Side-chain substitutions in a nanobody against a cyanobacterial anti-sigma factor antagonist

The target was an anti-sigma factor antagonist from Cyanobacteriota: MNQNIKIIQLTGILDGTQADQLRNEVSQCLTTGARCVLIDFQDVTFMDSSGLAALITAVRLIHDQGKKLYLCSVNQQVKMLLELTSMDRIFRIFADQEEFLTQAKDEPSS

The starting binder was a nanobody (VHH): EVQLVESGGGVVQPGGSLRLSCVASRIDFPLPLVAWYRQTPGNQRDWLATIVGPLFTEYADSVKGRFTVSRDNAKNTVYLQMNSLRPEDTALYYCRDFVHEYWGQGTLVTVSS

Folding the sequences together gives this model.
Amino acid sequence: MNQNIKIIQLTGILDGTQADQLRNEVSQCLTTGARCVLIDFQDVTFMDSSGLAALITAVRLIHDQGKKLYLCSVNQQVKMLLELTSMDRIFRIFADQEEFLTQAKDEPSS
Amino acid sequence: EVQLVESGGGVVQPGGSLRLSCVASRIDFPLPLVAWYRQTPGNQRDWLATIVGPLFTEYADSVKGRFTVSRDNAKNTVYLQMNSLRPEDTALYYCRDFVHEYWGQGTLVTVSS
């Protein structure tokens, strides 16, 4: 069901100034009954440690509700930050939204 | 198999301090993301604190300034230092690993006069 998936599009620099917005968008997704949240980094050019902290808060909020968080379209700088901090062990990352949606067609309910 | 074991709970008077430990077994490397939660009867687990590798810590407003999370990688241990304890801090305290989605069994903290 497409209602099981909520997509959050981020843009520009993911830093401390965007942390509240990300948290709010995640909280709103959780109230809609979506079971999966996909964060699309296609238009994100850079992420700093404050942006990473916001992303970690997002995964905690989603996992506290028994739901799943996915990322897609991360650039090389974002990928390097995730790998250096071992956060790549926590996040499942897809090449783009199309890859995610193709693989999520059979997403189990529950 | 990976297991998390919490310890250090007990009975303490208001204003007192306790240090909880979360020991991870059978782990090949330090866990990158560990969080502490607590639960009172009939309620959901409440998030308290998160430690992200050597990078940073984050705290719920209800415990900020009173609780400190830290880690000792040589011992595969994450700590929660709880100061200025109050009766409302009475709860079962858990640690959680986000890589494997493991929870410990909990350690009971009772704050009573």

The site was mostly helical. Nonpolar target residues such as I56, M87 and I90 lay alongside polar and charged ones, including T57, R60, H63, D64 and R89, and all three CDRs and part of the nanobody framework touched it. Residues are numbered sequentially along each chain, not by an antibody scheme. All structures and outcomes here were computed, and none was measured. Each mutant was built on and compared with the baseline, the best design up to that point.

1. The first mutant paired F56K and E58T in CDR2. F56 had packed against target A53 and I56, and E58 had hydrogen-bonded to target T57. With these substitutions, predicted binding was greatly diminished. No reliable binding mode emerged. A charged lysine probably suited the nonpolar patch poorly, and threonine may have been too short to reach T57.

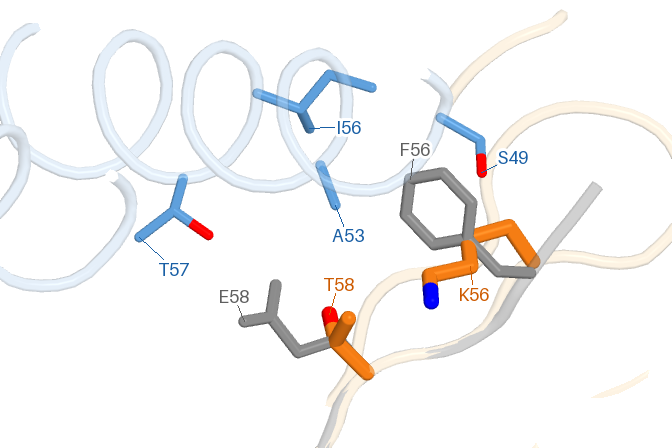
F56K and E58T overlaid on the baseline pose by target S49, A53, I56 and T57, with old side chains gray, new ones orange and target residues blue. Here and below, any dashes link polar atoms that lie close in one sampled model; only those that persist from model to model count as bonds in the text.

2. T50S changed a CDR2 residue that grazed target R60, and R96T replaced the CDR3 arginine that formed a salt bridge with target D64. Affinity was predicted to fall. Neither new residue held a steady contact, and binder E101 lost its hydrogen bond to target H63. Losing the charge pair seemed the likelier cause.

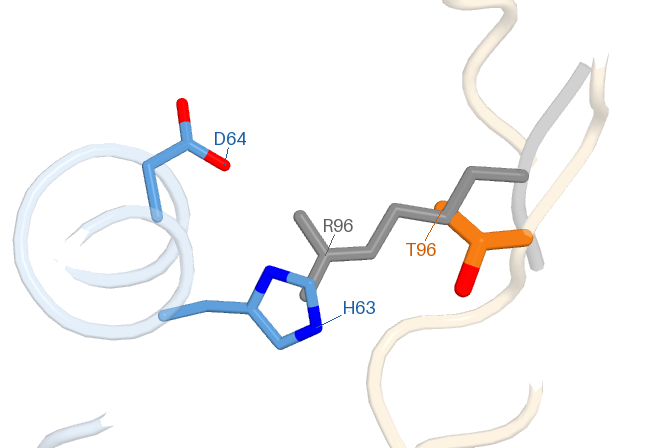
R96T beside target H63 and D64.

3. V52I enlarged a residue that packed on target I56 and M87, while H100Y changed one with no lasting contact. In silico, the pair lowered affinity. Binder I52 kept the same partners, Y100 found none, and binder V99 slipped off target I90. These contacts did not clearly explain the decline.

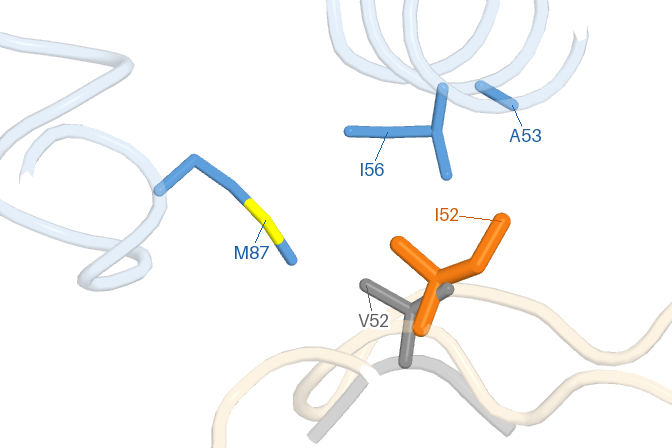
V52I with target A53, I56 and M87.

4. L55H and F98D replaced a leucine resting on target T85 and a phenylalanine lying against target R60. Relative to the baseline, the predicted interaction was far weaker. The binder could not be placed with confidence. Aspartate might have complemented R60 in charge, but giving up nonpolar surface at both positions probably cost more.

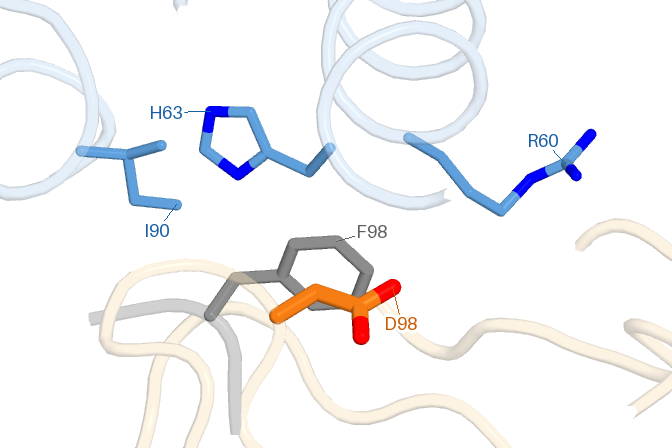
F98D overlaid on the baseline pose near target R60, H63 and I90.

5. V99S and E101Y came together in CDR3. V99 had packed on target R89 and I90, and E101 had hydrogen-bonded to target H63. When the pair was modeled, the complex was destabilized. S99 only brushed I90, and Y101 lay against H63 without the hydrogen bond, suggesting that ring packing did not make up for the lost contacts.

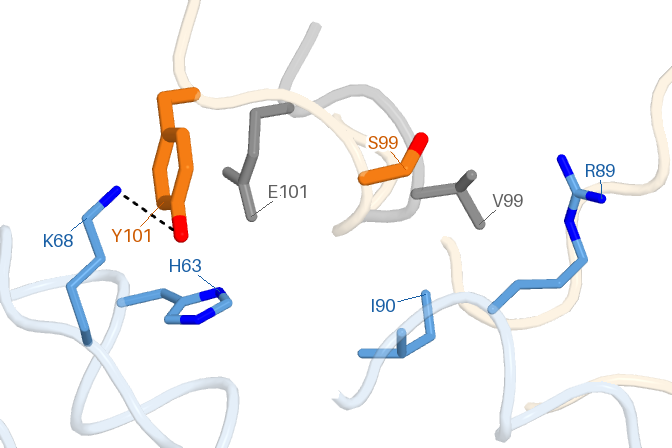
E101Y and V99S among target H63, K68, R89 and I90.

6. V52L altered the valine against target I56 and M87, and E58Q neutralized the glutamate bonded to target T57. This mutant was predicted to bind more tightly and became the baseline. Binder L52 kept the valine's partners and also reached target L52 and T85. Q58 retained the T57 bond, packed on target I56 and hydrogen-bonded to the backbone of target A53. Leucine branches farther from the backbone than valine or isoleucine, which may have extended its reach, and glutamine can donate hydrogen bonds where charged glutamate only accepts them. Either or both could have helped.

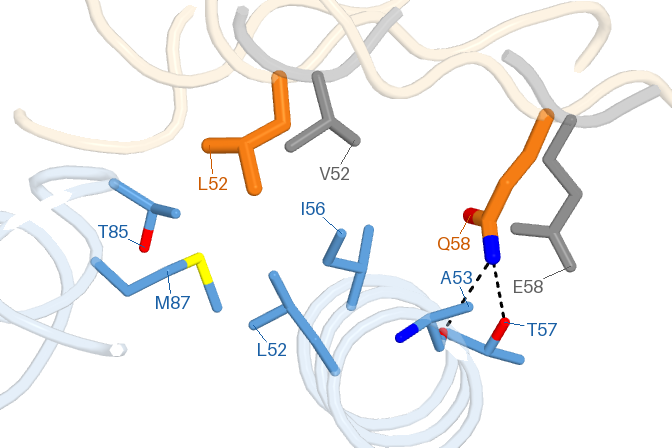
V52L and E58Q with target L52, A53, I56, T57, T85 and M87.

7. F98L and V99G shrank adjacent CDR3 residues. F98 now lay across target V59, R60 and H63, and V99 touched target R89. In their presence, modeled binding appeared diminished. L98 kept R60 and made a backbone hydrogen bond to H63 but lost V59, while G99 scarcely reached target I90. Leucine probably covered the helix less well, and glycine may have loosened the loop.

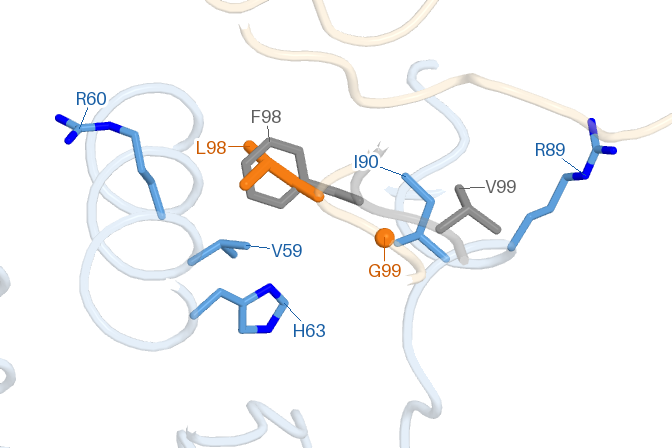
F98L and V99G near target V59, R60, H63, R89 and I90.

8. L33F enlarged the CDR1 leucine on target I56 and I90. R96K replaced an arginine that, besides pairing with target D64, now packed on target H63 and bonded to its backbone. Predicted affinity fell sharply. F33 added target V59 and K96 kept the salt bridge, but position 96 lost its hold on H63 and CDR2 shed some packing. The larger ring may have nudged the binder out of place, and lysine offered fewer ways to hydrogen-bond.

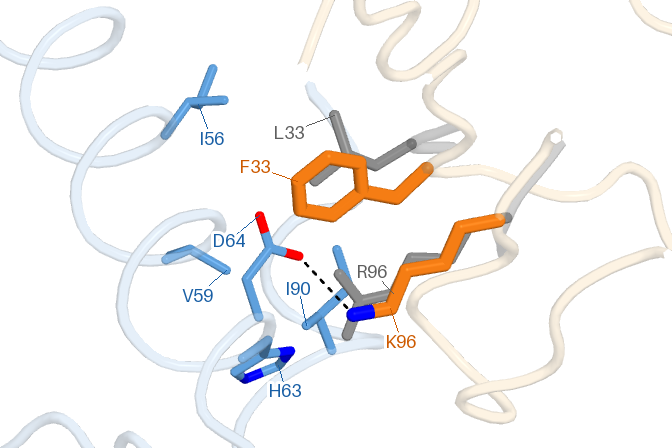
L33F and R96K with target I56, V59, H63, D64 and I90.

9. P32Q changed a proline against target S86 and R89, and F56S a ring against target S49, L52 and I56. In silico, these substitutions reduced affinity. Both new side chains merely skimmed the target, so the likely cause was lost packing, perhaps along with the stiffness that proline gave CDR1.

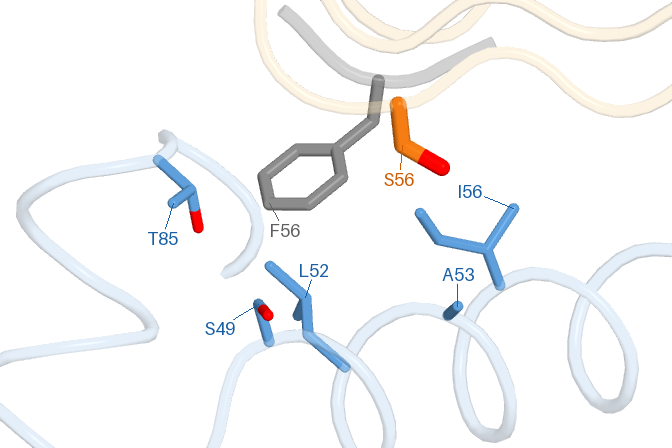
F56S near target S49, L52, A53, I56 and T85.

10. F98S replaced the ring over target V59, R60 and H63, and E101N the glutamate bonded to H63. The computed interaction was much weaker than the baseline's. No dependable pose was found. Serine could supply little of the ring's surface, and both changes plausibly undermined the grip around H63.

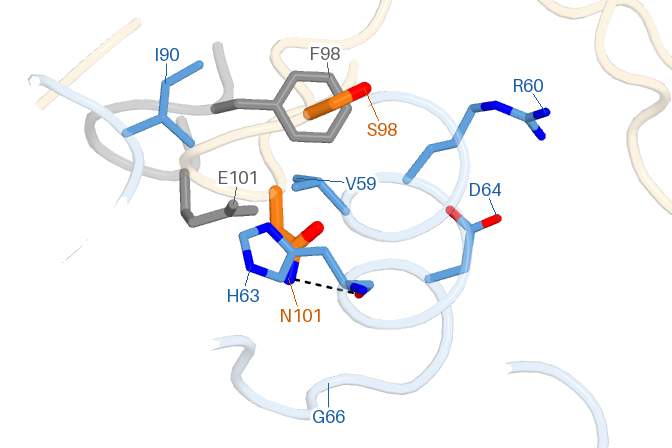
F98S and E101N with target V59, R60, H63, D64, G66 and I90.

11. L33E put an acid in place of the leucine on target I56 and I90, and F98Y added a hydroxyl to the ring over target V59, R60 and H63. When these were modeled, the complex was severely destabilized. Its arrangement became uncertain. Burying a charge against isoleucines is costly, which made L33E the stronger suspect.

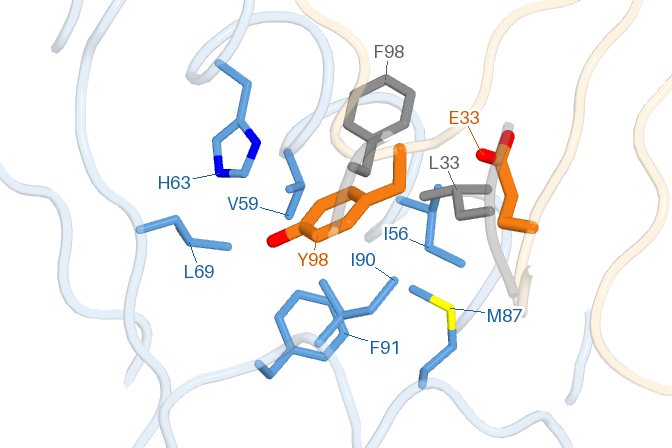
F98Y and L33E among target I56, V59, H63, L69, M87, I90 and F91.

12. P54A changed a CDR2 proline with no steady contact, and E101D shortened the acid that bonded to and packed on target H63. The mutant was predicted to bind more tightly, so both substitutions joined the baseline. D101 kept both interactions, and binder A54 made none. Binder P32 gained target I90, while the backbone of binder P30 lost a hydrogen bond to target R89. The contacts left the improvement unexplained.

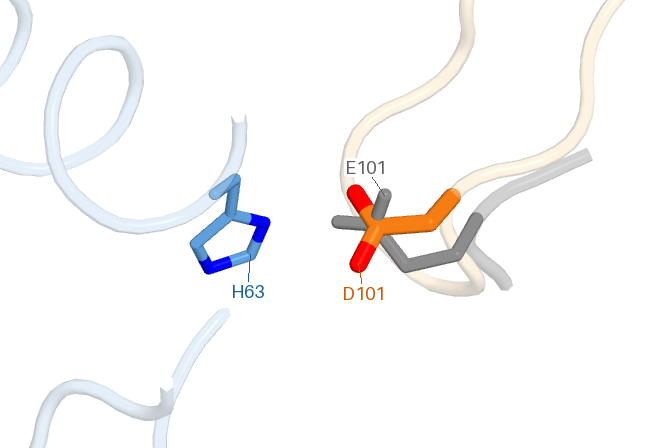
E101D beside target H63.

13. F29L and V99A trimmed residues that both packed on target R89. With them, predicted binding appeared essentially unaffected, and the baseline was kept. L29 still lay on R89, whereas A99 barely reached it. Binder P30 and P32 regained contact with R89, perhaps offsetting small losses elsewhere. This edge of the interface seemed to tolerate smaller nonpolar residues.

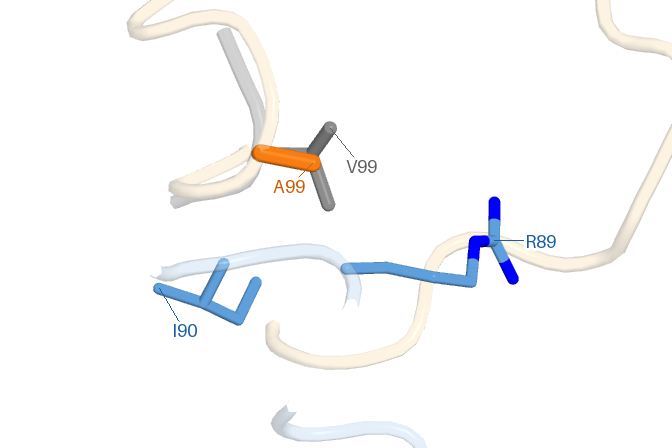
V99A near target R89 and I90.

14. L52R replaced the binder leucine set among target L52, I56, T85 and M87, and F56Y added a hydroxyl to the ring on target A53 and I56. Affinity was predicted to drop steeply. The model offered no convincing complex, most likely because a bulky, charged arginine did not fit that largely nonpolar patch.

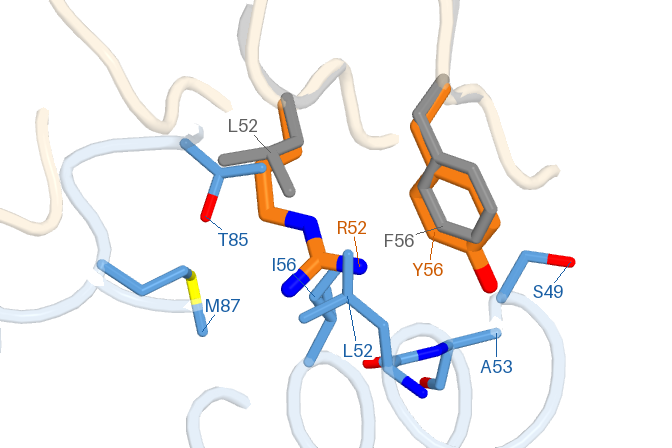
L52R and F56Y overlaid on the baseline pose by target S49, L52, A53, I56, T85 and M87.

15. F29Y modified the ring on target R89, and Q58K replaced the glutamine that bonded to target A53 and T57 and packed on target I56. In silico, affinity was far lower. The binder had no well-defined position. Lysine can only donate hydrogen bonds and probably could not reproduce the amide's arrangement, though F29Y may have contributed.

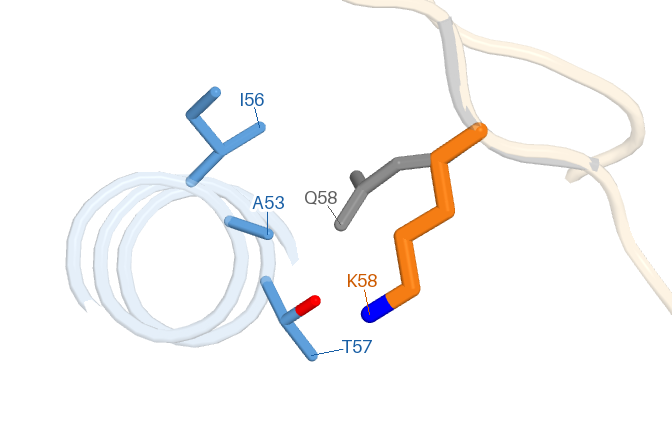
Q58K overlaid on the baseline pose near target A53, I56 and T57.

16. R96D reversed the charge that engaged target H63 and D64, and F98Y changed the ring then touching target V59, R60, H63 and I90. Relative to the baseline, the predicted interaction was weaker. D96 hydrogen-bonded to H63, but the salt bridge was gone, and Y98 kept only V59 and H63. An acid facing D64 was probably unfavorable. That a pose survived with Y98 also pointed toward L33E as the main problem in mutant 11.

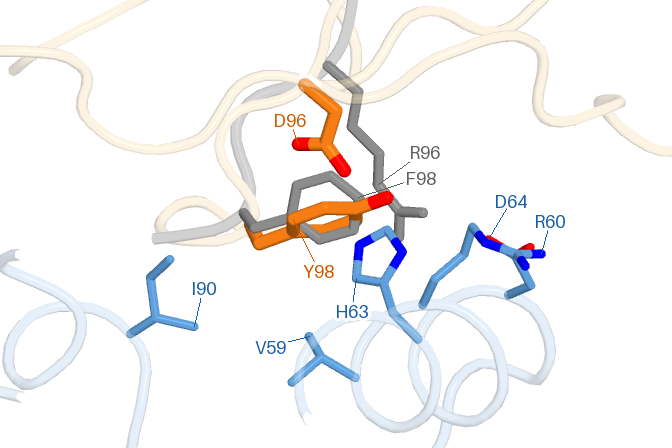
F98Y and R96D with target V59, R60, H63, D64 and I90.

17. L52K put lysine where the binder leucine met target L52, I56, T85 and M87, and V99Y enlarged the valine on target R89. When the pair was modeled, the complex was strongly destabilized. No credible pose remained. As in mutant 14, a charge at position 52 was the likely obstacle, although tyrosine may also have crowded CDR3.

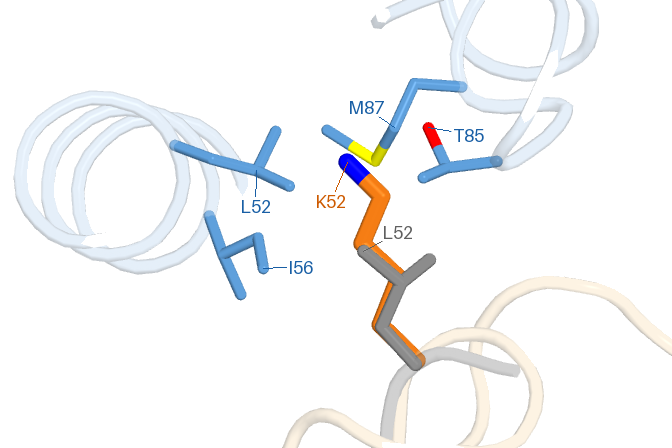
L52K overlaid on the baseline pose among target L52, I56, T85 and M87.

18. L55F changed a leucine that no longer held a steady contact, and F56I the ring on target A53 and I56. This mutant was predicted to bind more tightly and became the baseline. F55 packed on target T85, while binder I56 kept the ring's partners and added target L52. Moving the ring one position along probably improved the fit while keeping the loop hydrophobic.

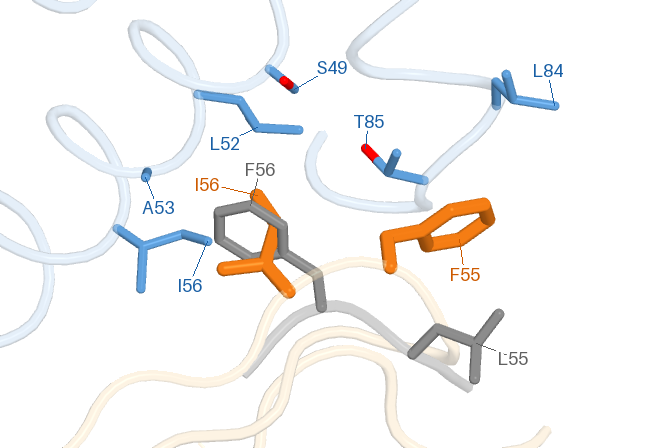
F56I and L55F with target S49, L52, A53, I56, L84 and T85.

The best design was mutant 18, carrying V52L, P54A, L55F, F56I, E58Q and E101D. It had a confidently modeled interface and was predicted to bind far better than the starting nanobody.

Its sequence was: EVQLVESGGGVVQPGGSLRLSCVASRIDFPLPLVAWYRQTPGNQRDWLATILGAFITQYADSVKGRFTVSRDNAKNTVYLQMNSLRPEDTALYYCRDFVHDYWGQGTLVTVSS

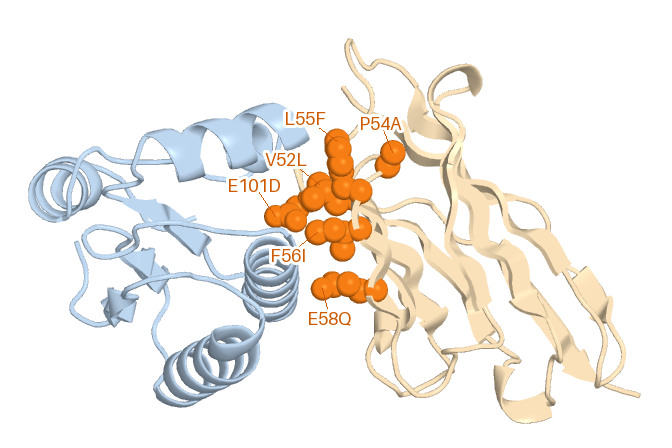
The whole final complex, with the target pale blue, the binder pale orange and side chains that differ from the start as orange spheres.

Because substitutions came in pairs, preferences at single positions remained inferences. The predictions favored hydrophobic binder residues over target L52, A53, I56, T85, M87 and I90: leucine at 33 and 52, phenylalanine at 55 and isoleucine at 56. Beside these, they favored glutamine at 58 to bond with target T57 and the A53 backbone. Farther along that helix, they favored phenylalanine at 98 across target V59, R60 and H63, arginine at 96 for target D64, and aspartate at 101 for H63. Binder P32 rested on target S86 and I90, while framework Y37 and W47, never varied, met target D64 and R60. Positions 29 and 99, by target R89, tolerated smaller nonpolar residues. The predictions argued against charges at binder positions 33, 52 and 56, lysine at 58, small polar residues at 56 or 98, and giving up the arginine at 96.